Nanobody substitutions against a ZPR1-type zinc finger protein

The surface this nanobody covers is a set of beta strands and neighbouring loops, mixing hydrophobic, polar and charged side chains. It belongs to a zinc finger ZPR1-type domain-containing protein from Methanobacteriales.

Target sequence: MNQQNMKIDCPVCSGEKCMTAISRVEKIPYFGEIMESVLICSRCGYRSTDIICLEQKEPSRYTIEVGDKTLNARVVKSQSATIRIPELGLKVEPGPRSTGYISNIEGVVERFETAVKTAINLFEEDESKEKASEILEMLREVRGGKRNVTVIIEDPFGQSFVGHPSAVREKLSDEEIKSLKTGFLVFESDKIDEED

Starting nanobody: QVQLQESGGGLVQPGGSLRLSCAASGFYHYMSALSWVRQAPGEGREWVSSIRDADGATYYADSVKGRFTIARDNVKNTLYLLMDSLKSDDTAVYYCAREYLLQYYSFFLYWGQGTQVTVSS

Folding the sequences together gives this model.
Amino acid sequence: MNQQNMKIDCPVCSGEKCMTAISRVEKIPYFGEIMESVLICSRCGYRSTDIICLEQKEPSRYTIEVGDKTLNARVVKSQSATIRIPELGLKVEPGPRSTGYISNIEGVVERFETAVKTAINLFEEDESKEKASEILEMLREVRGGKRNVTVIIEDPFGQSFVGHPSAVREKLSDEEIKSLKTGFLVFESDKIDEED
Amino acid sequence: QVQLQESGGGLVQPGGSLRLSCAASGFYHYMSALSWVRQAPGEGREWVSSIRDADGATYYADSVKGRFTIARDNVKNTLYLLMDSLKSDDTAVYYCAREYLLQYYSFFLYWGQGTQVTVSS
Repeated sequence: MNQQNMKIDCPVCSGEKCMTAISRVEKIPYFGEIMESVLICSRCGYRSTDIICLEQKEPSRYTIEVGDKTLNARVVKSQSATIRIPELGLKVEPGPRSTGYISNIEGVVERFETAVKTAINLFEEDESKEKASEILEMLREVRGGKRNVTVIIEDPFGQSFVGHPSAVREKLSDEEIKSLKTGFLVFESDKIDEED
Repeated sequence: QVQLQESGGGLVQPGGSLRLSCAASGFYHYMSALSWVRQAPGEGREWVSSIRDADGATYYADSVKGRFTIARDNVKNTLYLLMDSLKSDDTAVYYCAREYLLQYYSFFLYWGQGTQVTVSS
């Protein structure tokens, strides 16, 4: 397992060499090597965590039936993945600030709960709040093992994974890849030797 | 899986030219690049140039801009560094490396063995 630390300028507070970048390589059985990246600024307290799969992967979809026996299934979710729970009409698509994480199916459901809860607080219409509250209760039932749903993770760069015998992996067709949002960014080199 | 091997180093006079090669796998990753990094005796490693996998964009350190050219042959899976107008300051071991491009920094994970370039009269 490989871990490195380095100091870089903080993009939030502009402090010189006050952000520590911690990179740790970890092997995920049946998926491959990933790198976890943690950024911590000692000056302003900015924190960010992300992951990247270090191996070349093909665009893929994972489908898993969620119930009491699959809530602990390992999930690697990349910054490019779309996650759907079709029975609840829920979808999270990648955006410019999407990050990756390592978790399990329960954690994925919990993240949907958090998103729905935030949306309830932002809605002005009572009808919208009531519909979102019903979905929130269904998500709580799923996490409690009392409701079964399907979780689908689609990744145009193949950077995501569901580790369970019941999970079905499929290659994405070219047409499916074109229909997915990627969260694509134009890479800018922020190399050690470059000046700002 | 990811394997990198440099060749083409040697002794050359100031003002001369040299072409380095790096045999690389057919590896592709949308957040990755192939890079040249050099290390002079008694000094730390210095990034020289990169070419991105995603779009083939090229980048150069200020110390080599206008003199060095990075190129990739995707059929032969070979990375090149064309070095012109060589100076004694360019004397170093040159490494081919696989770079991963993160939002605010880069991480160099896979390295070749290096090839020596010596510029002297």

All structures and outcomes here come from computer prediction, with nothing measured in the laboratory. Each design alters the parent sequence, meaning the best nanobody so far. Substituted positions are always the binder's, and numbering runs sequentially along each chain instead of following an antibody scheme.

1. What does M to R at position 31, in CDR1, do? It is predicted to improve binding. M31 lies against target I52 and F187; R31 keeps the I52 contact and forms a salt bridge with target D50. That charge pairing probably outweighs the contacts that binder F27 and Y28 lose with target Q56. This design becomes the parent sequence.

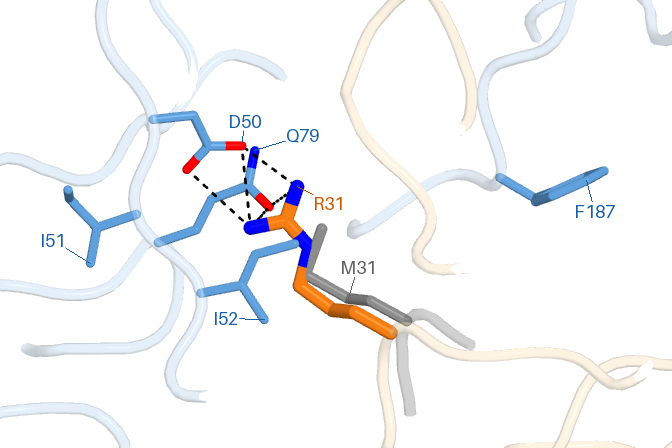
M to R at position 31, with the old side chain gray, the new one orange and target residues including D50, I52 and F187 blue. Each close-up shows one of several predicted models, with close polar atoms joined by dashes; the text follows the consensus of the predictions, so the two can differ.

2. What if CDR3 takes L to E at position 102, Y to H at 105 and F to W at 107? Predicted binding is greatly impaired. The original residues cover target strand residues including M6, M35 and L39, with Y105 hydrogen-bonding to target S23 and S37. The variant cannot be placed reliably, and no single substitution can be blamed.

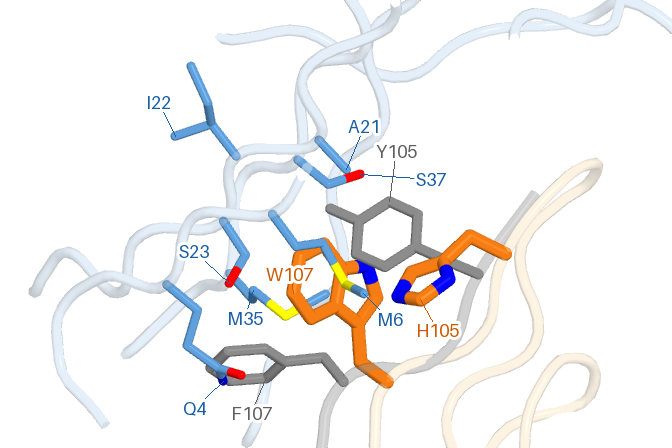
F to W at position 107 and Y to H at 105, near target Q4, S23 and M35.

3. How does CDR3 tolerate Y to P at position 100 with L to P at 101? The pair is predicted to impair binding severely, leaving no dependable pose. In the parent sequence, Y100 contacts target M35, I52 and L54, while L101 meets target F187. Prolines may both remove this packing and distort the loop.

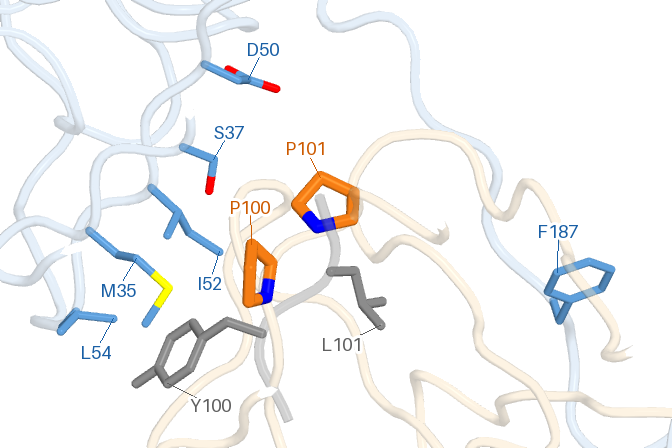
Y to P at position 100 and L to P at 101, near target I52, L54 and F187.

4. What follows from Y to D at position 30 and L to V at 102? Modelled binding is heavily impaired, and the arrangement is uncertain. Y30 ordinarily rests on target F157 and Q159, and L102 on target M35, S37 and I52. Shorter side chains might leave either patch poorly covered.

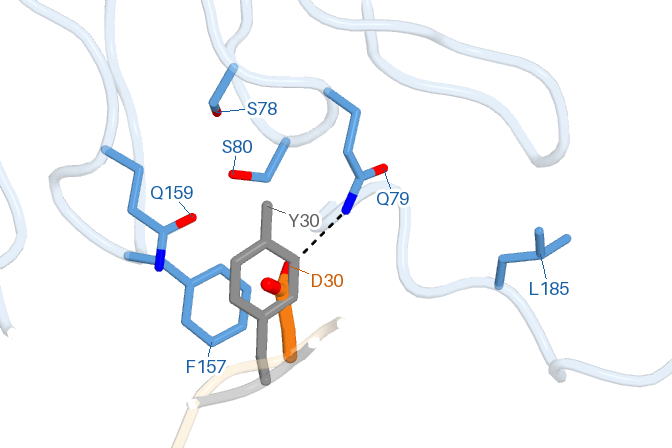
Y to D at position 30, near target Q79, F157 and Q159.

5. And L to D at position 102 alone? This is predicted to impair binding sharply. No trustworthy pose emerges, but the leucine's surroundings suggest a reason: aspartate would bring a charge against hydrophobic target M35 and I52, close to the target's acidic D50.

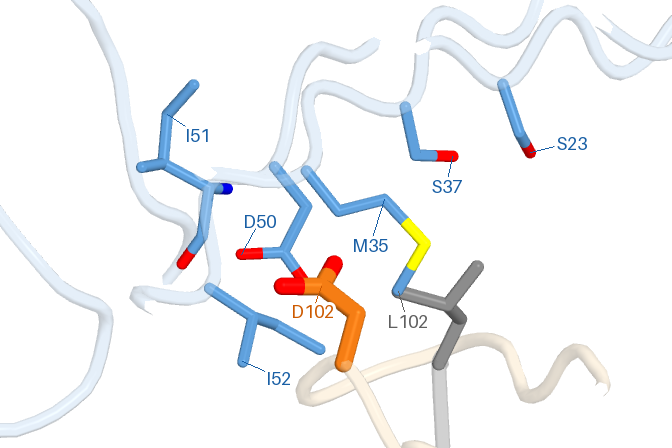
L to D at position 102, overlaid on the parent pose beside target M35, S37, D50 and I52.

6. What happens with E to Y at position 99 and Y to Q at 104, both in CDR3? They are predicted to impair binding. Y99 reaches target F187, where E99 has no steady partner, while position 104 trades target P11 and L39 for R97 and the P96 backbone. The pose shifts, and binder Y100 and Y105 lose hydrogen bonds to target L54 and S23, respectively, perhaps outweighing the gains.

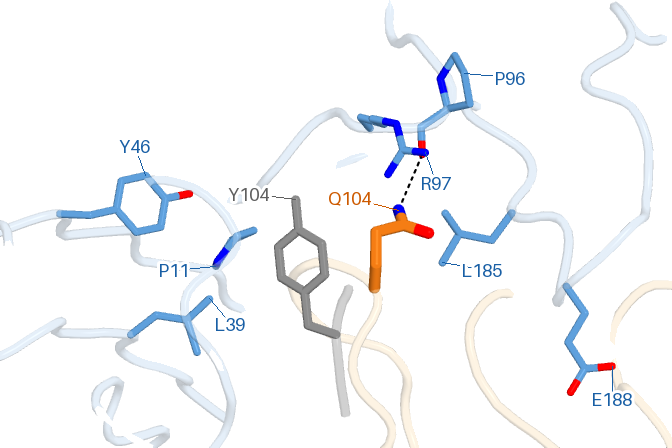
Y to Q at position 104, near target P11, L39, P96 and R97.

7. How do Q to R at position 103, Y to P at 105 and S to L at 106 fare? Together they greatly impair predicted binding, with no reliable placement. Q103 and S106 make little or no target contact in the parent sequence, whereas Y105 is closely engaged with the strands. Losing that ring is a plausible cause, though it is not isolated.

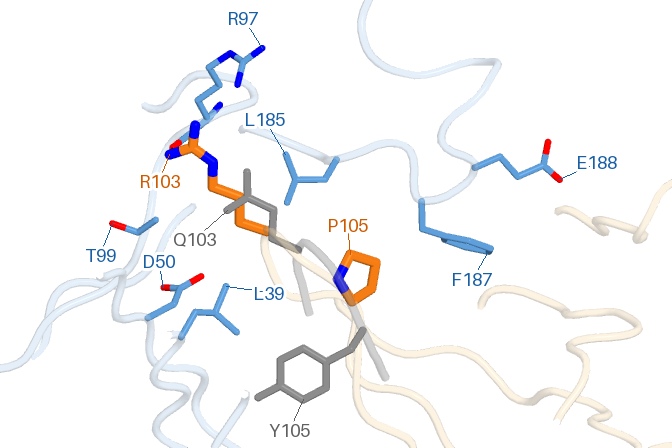
Y to P at position 105 and Q to R at 103, near target L39, D50 and R97.

8. What about Y to E at position 30 with R to S at 52, in CDR2? The design is predicted to impair binding. E30 still meets target F157 but exchanges packing on Q159 for a hydrogen bond to Q79. Binder S52 loses the arginine's contact with target F187. The pose also moves, breaking the bond from binder Y100 to the target L54 backbone.

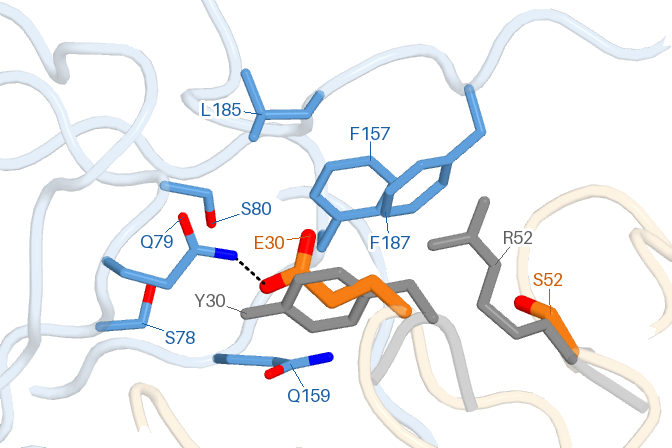
Y to E at position 30 and R to S at 52, near target Q79, F157 and F187.

9. What comes of L to E at position 101, Y to F at 104 and F to Y at 107? Computed binding is impaired. Position 101 loses target F187 and position 107 loses target Q4, although F104 retains target P11 and L39 and adds R97. Again the pose shifts and binder Y100 loses its hydrogen bond, a recurrence that suggests this bond matters.

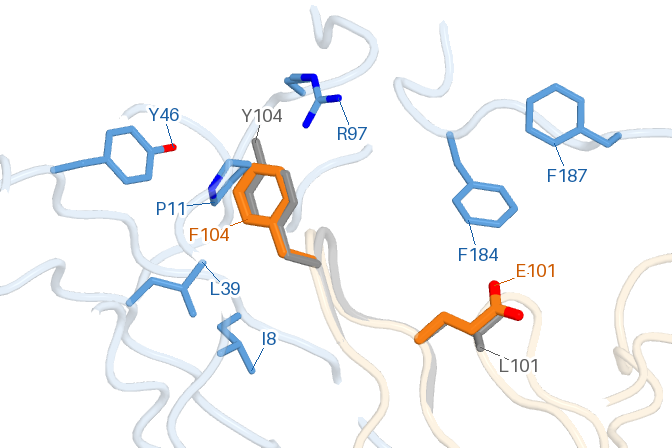
Y to F at position 104 and L to E at 101, near target P11, L39 and F187.

10. What is the effect of L to Y at position 101? Predicted binding is essentially unchanged, so the parent sequence stays. The tyrosine gives up target F187 and only grazes I52. In the shifted pose, the backbone of binder Q103 bonds to target D50, possibly offsetting packing lost by binder Y100 and F107.

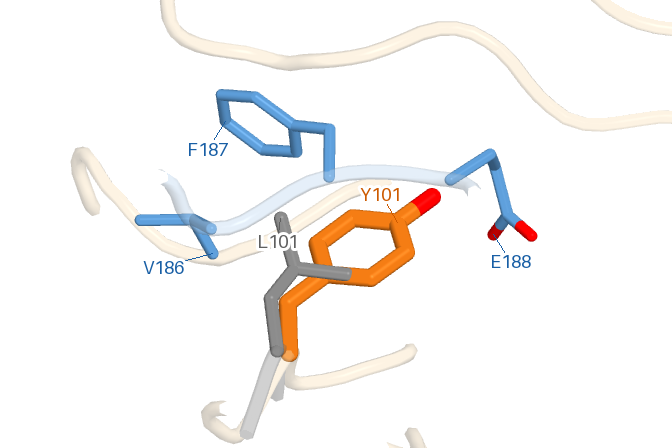
L to Y at position 101, near target V186, F187 and E188.

11. Where do F to Y at position 27, R to L at 52 and Y to L at 100 lead? They are predicted to impair binding severely, and no convincing complex forms in the model. In the parent sequence, F27 only brushes target L54, R52 meets target F187, and Y100 both packs against and hydrogen-bonds to target L54. Their contributions cannot be separated here.

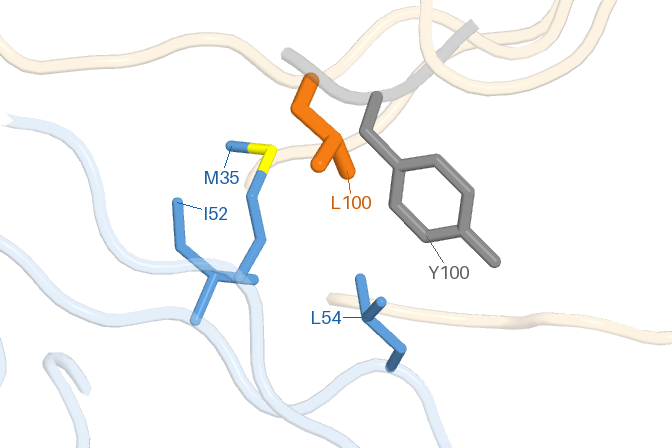
Y to L at position 100, near target M35, I52 and L54.

12. What if CDR3 carries F to Y at position 107, F to A at 108 and L to Y at 109? The combination is predicted to improve binding. Y107 adds a hydrogen bond to target Q4, and Y109 extends the leucine's coverage of target L54 to V25. Position 108 has no steady contact either way, while binder Q103 gains bonds to target D50 and Q79. Credit belongs to the set, which enters the parent sequence.

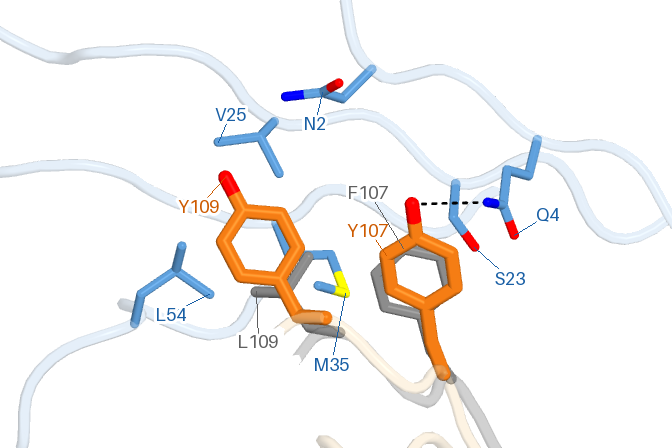
F to Y at position 107 and L to Y at 109, near target Q4, V25 and L54.

13. How does H to Y at position 29, in CDR1, turn out? It is predicted to impair binding. H29 hydrogen-bonds to the target C53 backbone and lies against E55 and Q56. Y29 instead meets target I52, F157 and Q159 in a shifted pose, suggesting that the larger ring's packing cannot replace histidine's well-placed bond.

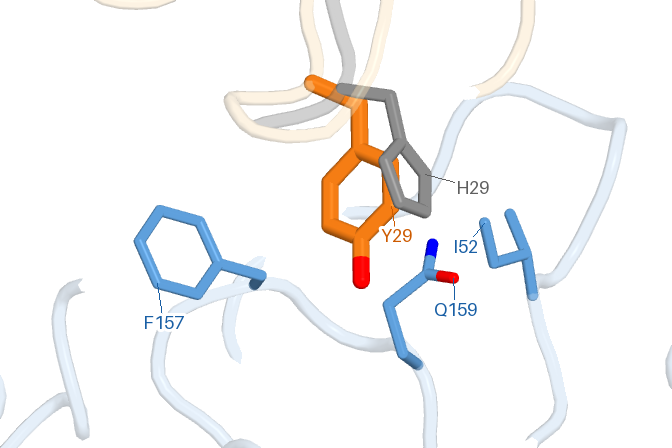
H to Y at position 29, with the old binder overlaid on the new pose beside target I52, F157 and Q159.

14. What do Y to H at position 30, R to K at 31 and Y to F at 105 do together? They greatly impair modelled binding, leaving the pose unresolved. The parent residues supply packing on target F157, the salt bridge to D50 and hydrogen bonds to S23 and S37, respectively. Phenylalanine's missing hydroxyl could matter, but so could either CDR1 substitution.

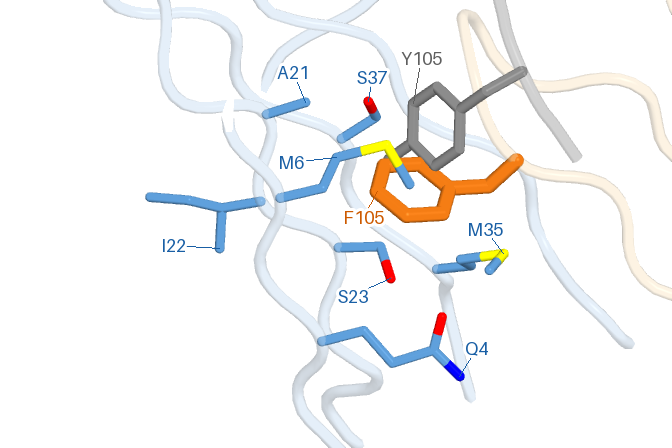
Y to F at position 105, near target M6, A21, S23 and S37.

15. What does Y to L at position 100 do by itself? It is predicted to impair binding severely. Leucine still touches target M35, I52 and L54, but its side chain cannot hydrogen-bond to the L54 backbone. Binder Q103 also loses its bonds to target D50 and Q79. Hydrophobic contact alone appears insufficient here.

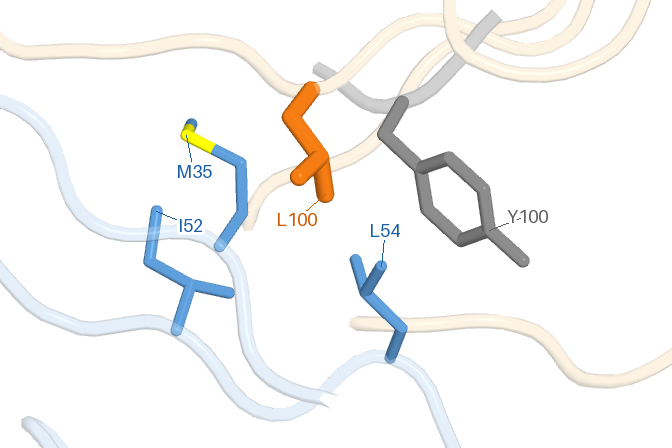
Y to L at position 100, beside target M35, I52 and L54.

16. And Q to R at position 103 on its own? Predicted binding stays about level, and the parent sequence is retained. Glutamine's bonds to target D50 and Q79 give way to bonds with the target backbone at P96 and S98, plus contact with F184. The exchange seems roughly even.

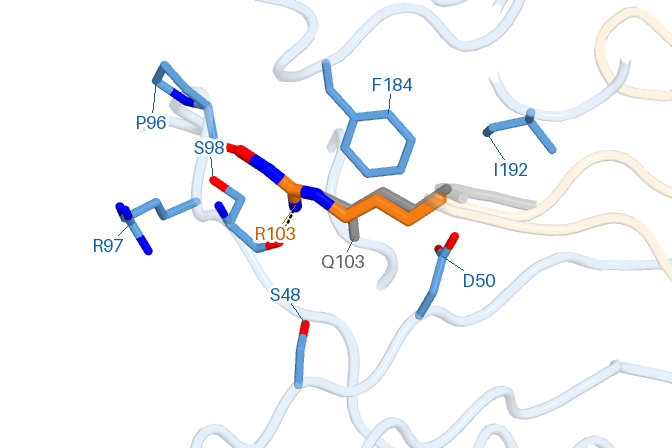
Q to R at position 103, near target D50, P96, S98 and F184.

17. What if Q to R at position 103 comes with Y to L at 107? The pair is predicted to improve binding and is carried forward. R103 reaches the target P96 and S98 backbone while its own backbone keeps the bond to target D50. L107 loses the hydrogen bond to target Q4 but still packs against Q4 and M35. Comparison with design 16 suggests that leucine helps, at least alongside R103, though its contacts do not show why.

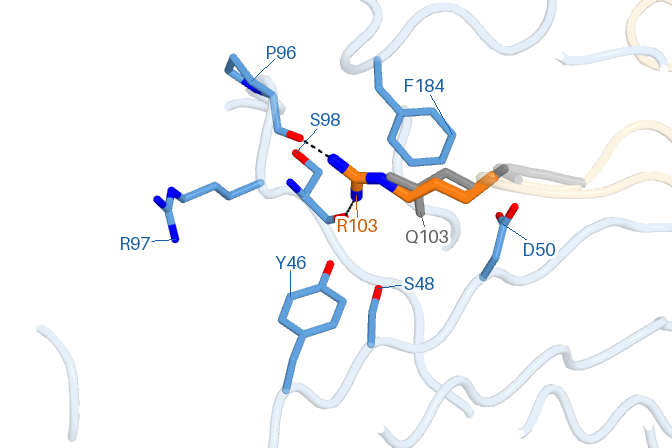
Q to R at position 103, beside target D50, P96, R97 and S98.

18. How do R to S at position 52, Y to L at 105 and Y to L at 109 fare? They are predicted to impair binding greatly, with no credible pose. In the parent sequence, R52 touches target I192, Y105 bonds to target S37 amid hydrophobic packing, and Y109 covers target V25, M35 and L54. Leucines may lack the necessary reach, but no substitution is isolated.

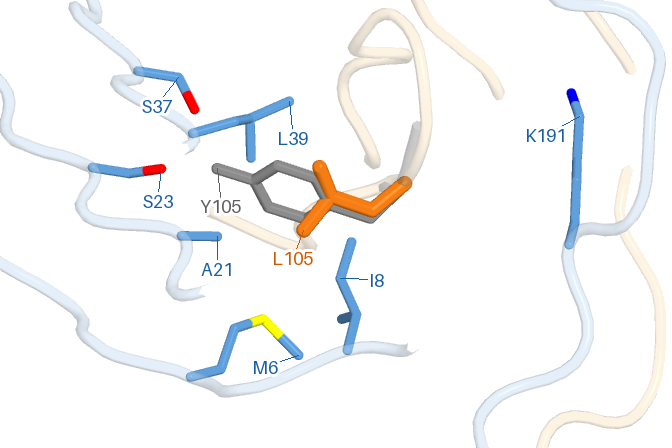
Y to L at position 105, near target M6, A21, S37 and L39.

The best overall is design 17, predicted to bind far better than the starting nanobody. It carries M to R at position 31, Q to R at 103, F to L at 107, F to A at 108 and L to Y at 109.

Final sequence: QVQLQESGGGLVQPGGSLRLSCAASGFYHYRSALSWVRQAPGEGREWVSSIRDADGATYYADSVKGRFTIARDNVKNTLYLLMDSLKSDDTAVYYCAREYLLRYYSLAYYWGQGTQVTVSS

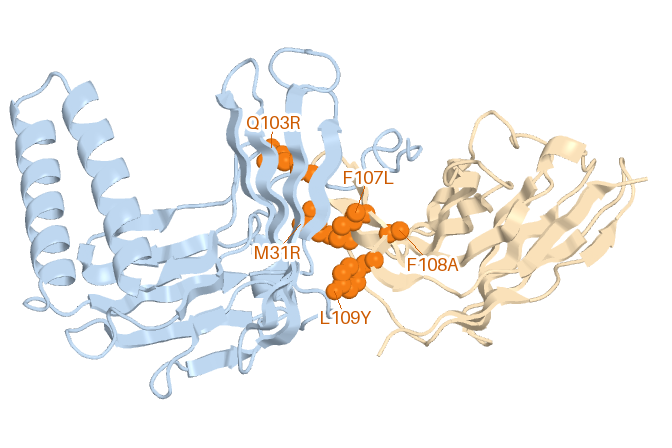
The final complex, with the target pale blue, the binder pale orange and side chains that differ from the start as orange spheres.

What does this target want from a binder? The predictions favor a CDR3 that covers the hydrophobic strands while supplying well-placed hydrogen bonds. The clearest cases are tyrosine at position 100, bonded to the target L54 backbone, and a nonpolar leucine at 102, against target M35. Tyrosines at 104 and 105 cover the area around target L39, although their replacements all come with other substitutions. R103 with L107 is favored as a pair, on a background containing A108 and Y109.

In CDR1, the predictions favor histidine at 29 for the target C53 backbone, arginine at 31 for target D50 and, less certainly, tyrosine at 30 against target F157. They disfavor acidic residues at 102, proline-bearing versions of CDR3, and substitutions that keep or add packing at the cost of the hydrogen bonds from binder positions 29 and 100.